# Reshaping a minibinder for a Desulfosarcina enzyme

The target was a glutathione gamma-glutamylcysteinyltransferase from Desulfosarcina. Its binding site spanned helices, strands and loops, with many arginines scattered among nonpolar patches.

Target sequence: MKLLRSLIYPYLYTRYGIHRITGTGPFGRQRANTICPPDGSRWNPLKQAIWKYHVKQFHESSCSVATVVACINALRFLKNGTPRPIDQADILDRVTTGHWKARMSDGGYRGRRGLPLPLLGRVVRDSLAAYELDGHRVDIVRTPRTTSREPALRATLKKRLRRFDRHGKGLIIAHFDQGTLVPTLNIPHISPVGAYDEETGRVTLLDVDPEQEKPYEVCFDRFYKGLSSDYHHVFDAFGYGSGGYVYIEIQ

Starting minibinder, 91 residues: MKVYLLNDDDLEEIADDFYPYYNLAEDSDGRFYVARNKDADVDSLSPESRERFEELFERIVAANGGKGIDKDDFLEYLKSRGVDVNNLDDF

All structures and binding outcomes here were computed, and only experiments could confirm them. Each variant was compared with its parent, the best design up to that point.

## 1. E12D+N23Q

With E12D+N23Q, the model rated the design far less likely to bind. In the parent, Glu12 on the binder's first helix had hydrogen-bonded to target His99 and rested against Gly98 and Leu119, while binder Asn23 only grazed target Arg142.

The variant could not be placed reliably on the target. Aspartate keeps the charge but is one carbon shorter, so lost reach may have mattered, though N23Q could also have contributed. The starting design remained the parent.

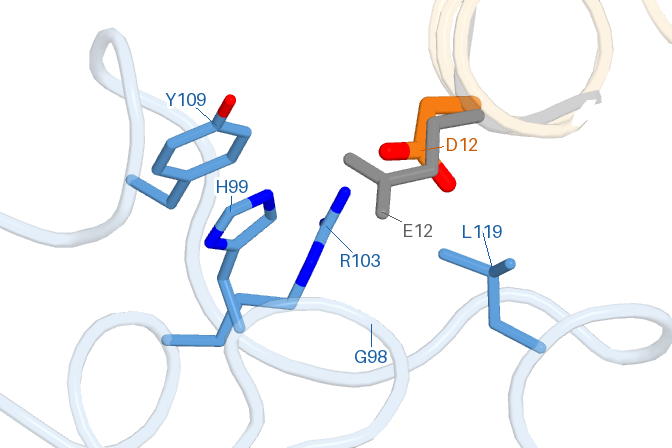
E12D, with the old side chain in gray, the new one in orange, and target residues including Gly98, His99 and Leu119 in blue. Throughout, dashed lines are the polar contacts of just the one model drawn; only those that persist from model to model count as bonds in the text.

## 2. E12S+L24N

E12S+L24N made predicted binding less likely and was dropped. The short Ser12 lost the hydrogen bond to target His99. On the binder's first strand, Asn24 traded leucine's nonpolar contact with target Pro118 for a hydrogen bond to Arg142.

Binder Phe32 also shifted from target Arg122 and Ile140 onto Pro118. The new hydrogen bond apparently did not make up for what the pair of changes cost.

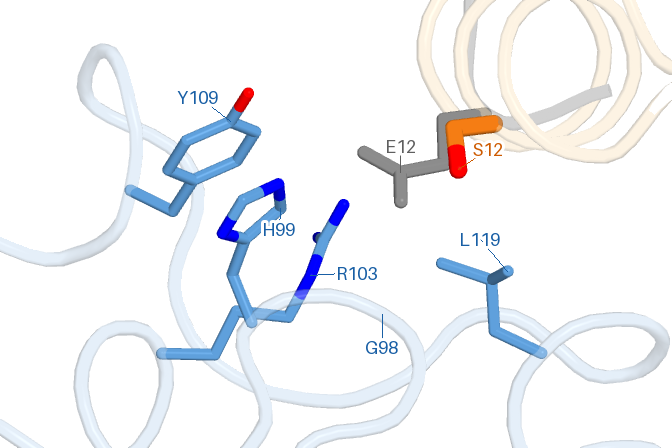
E12S beside target Gly98, His99 and Leu119.

## 3. N87L

N87L was more likely to bind, by the model. In the loop near the binder's C-terminus, Asn87 had lain against target Val141 and Thr156. Leucine kept Thr156 and met Leu153 on the same target helix.

A nonpolar side chain probably suited this patch better than an amide, which is costly to remove from water without a hydrogen-bond partner. This variant became the parent.

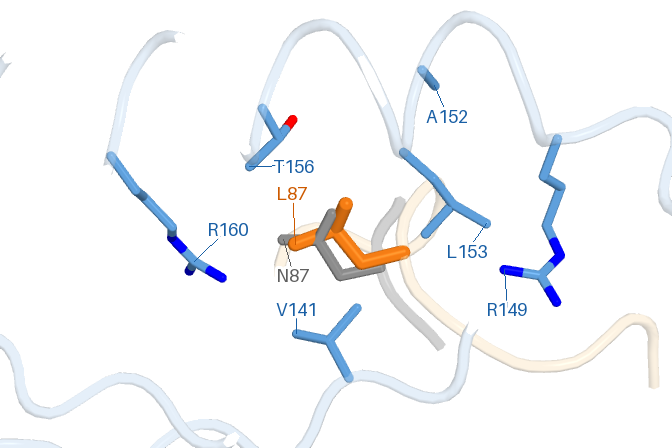
N87L among target Val141, Leu153 and Thr156.

## 4. L11I+Y22F

L11I+Y22F left the modelled chance of binding about the same, and neither change was kept. On the first helix, leucine and isoleucine alike made only light contact around target Arg122. Binder residue 22 hydrogen-bonded to target Arg142 through its backbone, so the bond survived removal of the tyrosine hydroxyl.

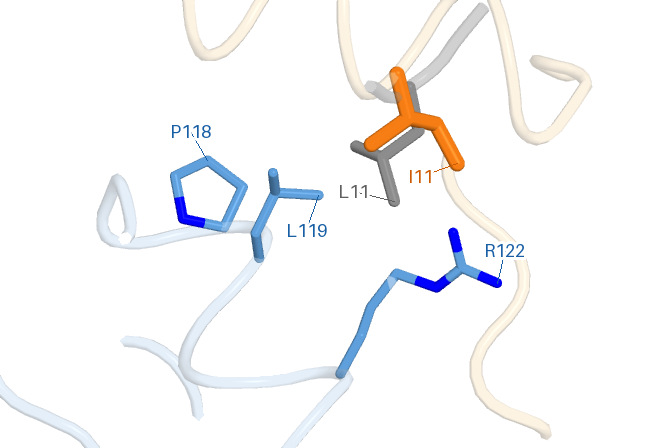
L11I near target Pro118, Leu119 and Arg122.

## 5. D16N+E26V+N86D

The model judged D16N+E26V+N86D less likely to bind, so the parent stayed. On the first helix, Asp16's salt bridge with target Arg103 became a hydrogen bond from neutral Asn16. On the first strand, Val26 gave up glutamate's salt bridge with target Arg125 and just brushed Ile140. Binder loop residue 86 remained peripheral.

Weaker attraction to Arg103 was a plausible cause, but the changes were not tested separately.

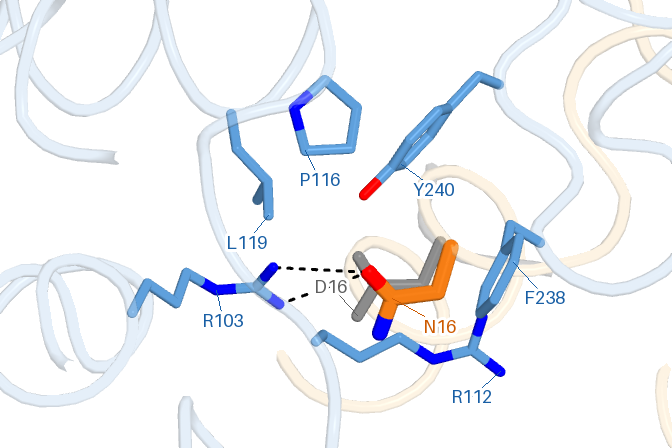
D16N with target Arg103 and Arg112.

## 6. D8T

After D8T, the design was about as likely to bind as its parent, by the model. Asp8, early in the first helix, had formed a salt bridge with target Arg122, which threonine scarcely reached. That bridge seemed to add little, as often happens when water competes for charged groups. The parent kept Asp8.

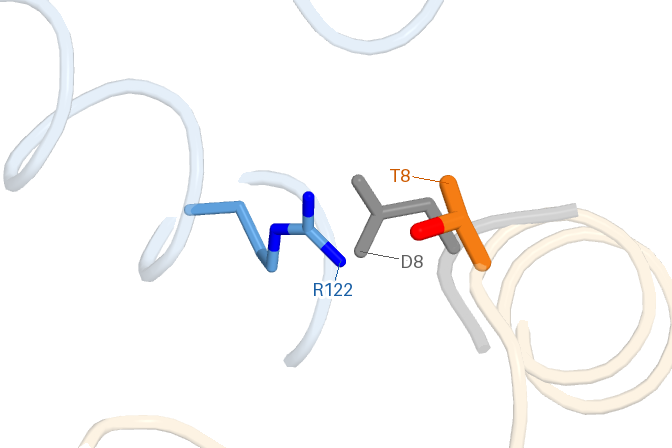
D8T next to target Arg122.

## 7. Y19D+E26A

Y19D+E26A raised the predicted likelihood of binding. Near the end of the first helix, Tyr19 had leaned on target Pro118 and hydrogen-bonded to Arg142. Asp19 formed a salt bridge with that arginine, fitted against Tyr240 and Gly241, and preserved the backbone hydrogen bond to Gly239. Binder Phe32 now contacted target Pro118.

Ala26 lost the salt bridge to target Arg125, suggesting that it was dispensable here. The new charge pair was the likelier source of the gain, though neither change was isolated. Both were carried forward.

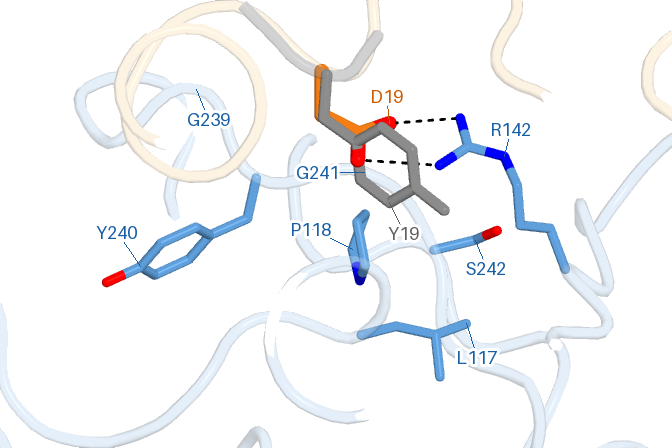
Y19D among target Pro118, Arg142, Gly239 and Tyr240.

## 8. A15V+D16R+L24Q

A15V+D16R+L24Q came out less likely to bind in the model and was set aside. Arg16 lost the salt bridge to target Arg103 and put a positive charge near Arg112. The bulkier Val15 added contact with target Tyr240, while Gln24 let go of Pro118. Binder Glu12 also lost its bond to target His99.

Charge repulsion offered one explanation. Another was the polar side chain at position 24, which echoed variant 2.

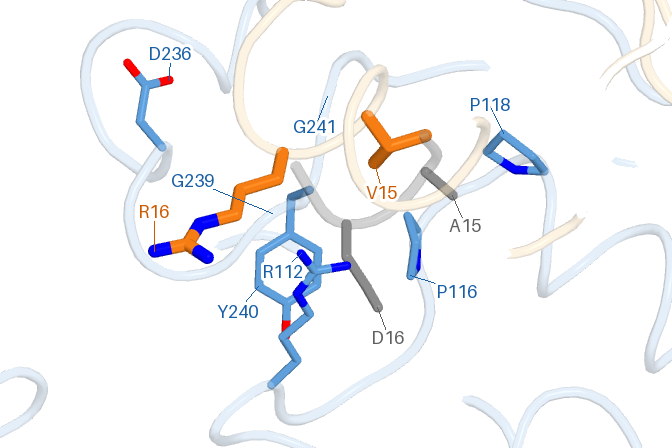
A15V+D16R facing target Arg112, Pro116, Pro118 and Tyr240.

## 9. Y22F+S49K+E54R

Predicted binding was about equally likely with Y22F+S49K+E54R, and the parent was retained. Phe22, like tyrosine, only skimmed target Arg142. On the binder's second helix, residue 49 swapped faint contact with target Met1 for faint contact with the Ala237 to Gly239 loop, and residue 54 had no lasting target partner in either form. These positions were probably too peripheral to matter much.

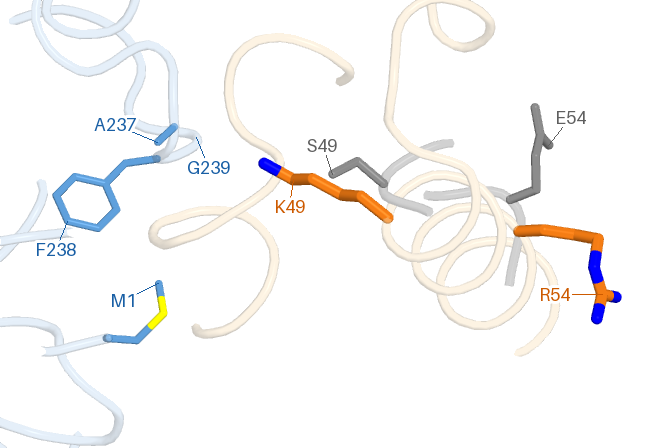
S49K+E54R with target Met1, Ala237, Phe238 and Gly239.

## 10. D19L+F32I+D89P

D19L+F32I+D89P was far less likely to bind, by the model, and was discarded. Binder Asp19 and Asp89 had both formed salt bridges with target Arg142, and Phe32, on the second strand, had covered target Pro118 and Ile140.

No dependable bound structure emerged, so the new contacts were unknown. Stripping the acidic partners from Arg142 may have been costly, as may shrinking residue 32 or stiffening the loop with proline.

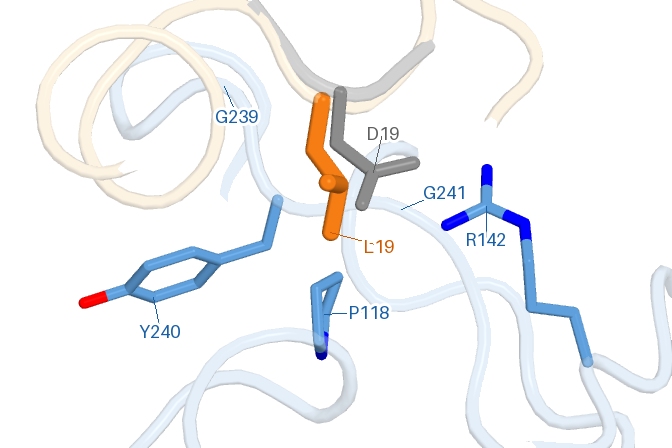
D19L overlaid on the parent's pose, near target Pro118, Arg142 and Tyr240.

## 11. Y22R+G82S+D90E

The modelled likelihood of binding fell sharply with Y22R+G82S+D90E, leaving the parent in place. In the binder's tail, Asp90 had formed a salt bridge with target Arg149, but the longer Glu90 made only glancing contact. Arg22 and the loop residue Ser82 found no stable partners, and binder Asp19 lost its backbone bond to target Gly239.

The tail may have needed aspartate's geometry, or Arg22 may have been unwelcome near target Arg142. The contacts did not settle which.

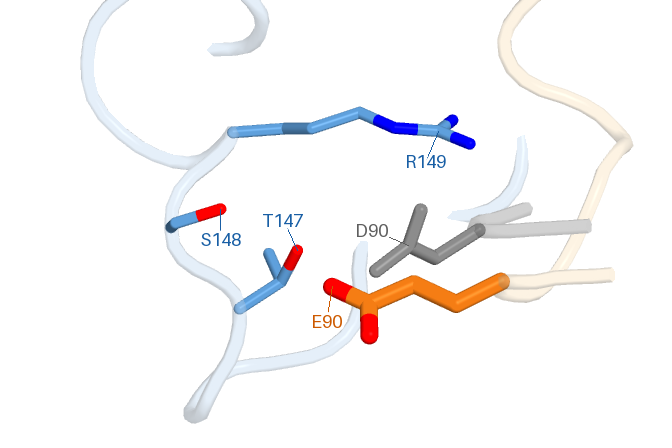
D90E alongside target Thr147, Ser148 and Arg149.

## 12. S49K

S49K alone made no appreciable difference to the predicted chance of binding. Where serine had grazed target Met1, lysine hydrogen-bonded to the backbone of Phe238. Tethering such a flexible side chain may have cost about as much as the bond returned. The parent was unchanged.

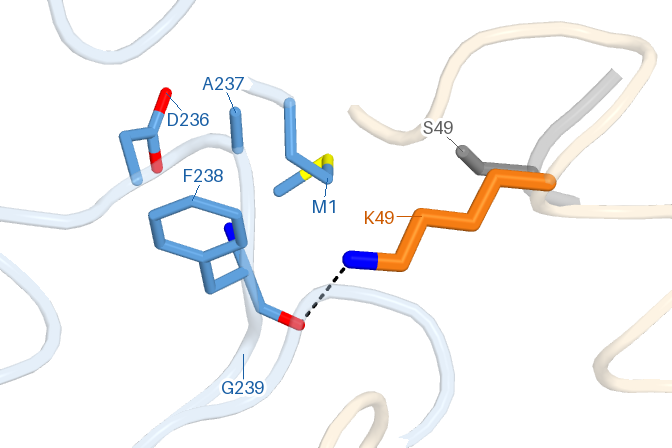
S49K near target Met1, Ala237 and Phe238.

## 13. D19H+Y22D+D29Y

By the model, D19H+Y22D+D29Y made binding far less likely, and it was not kept. In the parent, binder Tyr22 and the loop residue Asp29 had only brushed target Arg142 and Arg125, respectively, whereas Asp19 held a salt bridge to Arg142.

The variant's placement was too uncertain to interpret. Histidine is mostly neutral, so, as in variant 10, losing the acid at position 19 was a reasonable but unproven suspect.

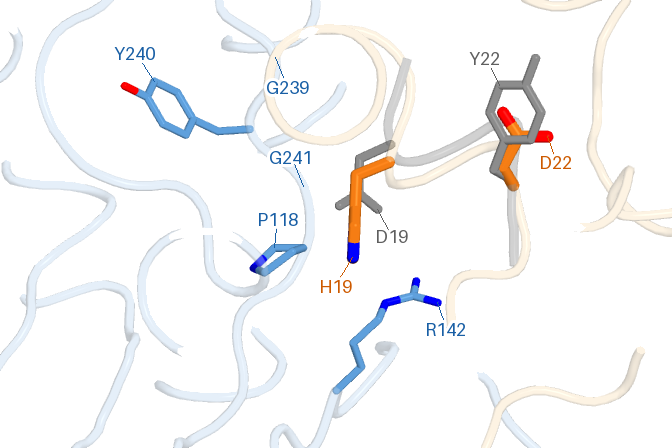
D19H+Y22D with target Pro118, Arg142 and Gly239.

## 14. F32W+V34A+S49K

F32W+V34A+S49K gave a design that the model found more likely to bind. Trp32 set a larger ring against target Pro118 and Ile140, the same residues phenylalanine had met. Ala34, like valine before it, made no persistent target contact, and Lys49 hydrogen-bonded to the backbone of target Ala237. Binder Asp8 and Leu11 also settled against target Arg122.

Since S49K alone had been neutral, fuller coverage by tryptophan was an appealing explanation, but V34A or the combination could have been responsible. All three changes were kept.

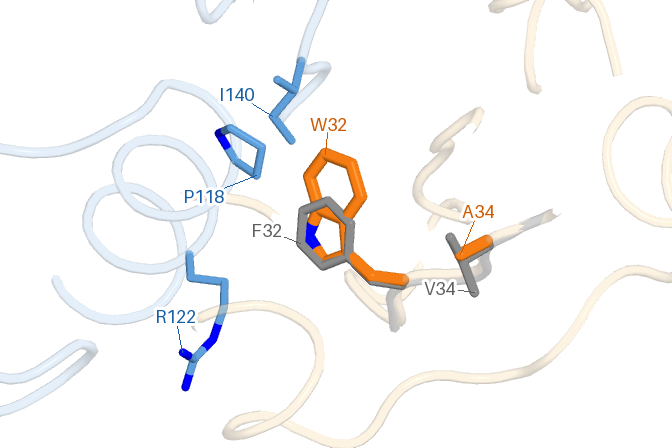
F32W+V34A with target Pro118, Arg122 and Ile140.

## What this target wants from a binder

Variant 14 was the best design overall. It carried Y19D+E26A+F32W+V34A+S49K+N87L and was predicted to be far more likely to bind than the start, with a confidently modelled interface.

Final sequence: MKVYLLNDDDLEEIADDFDPYYNLAADSDGRWYAARNKDADVDSLSPEKRERFEELFERIVAANGGKGIDKDDFLEYLKSRGVDVNLLDDF

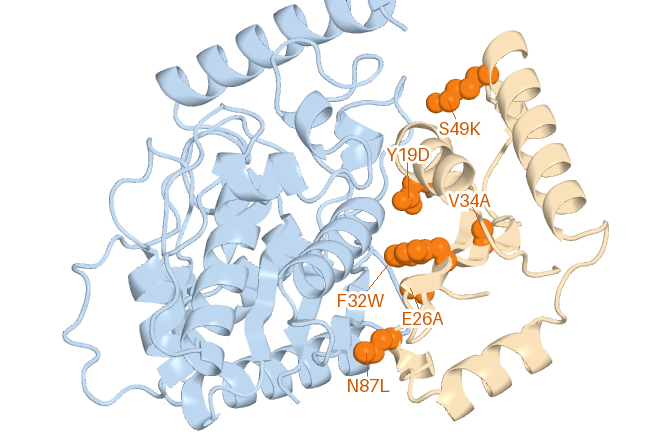
The whole final complex, with the target in pale blue, the binder in pale orange and side chains that differ from the start as orange spheres.

The predictions favored well-placed acids facing the target's arginines: binder Asp19 and Asp89 at Arg142, Asp16 at Arg103 and Asp90 at Arg149. Binder Glu12 reached both His99 and Arg103, and Asp17, which was never varied, paired with Arg112. Not every salt bridge counted equally, since those from binder positions 8 and 26 could be lost without a net penalty.

Nonpolar patches were best matched by nonpolar side chains. Leucine at binder position 87, against target Leu153 and Thr156, gave the only gain traced to a single change. The favored designs also kept Leu24 and an aromatic ring at position 32, the latter over target Pro118 and Ile140.

The predictions disfavored variants that shortened Glu12, removed the acid at 16 or 19, made position 24 polar, lengthened Asp90 or put arginine near the target's own arginines. Each of those changes came bundled with others, so these cautions remained inferences.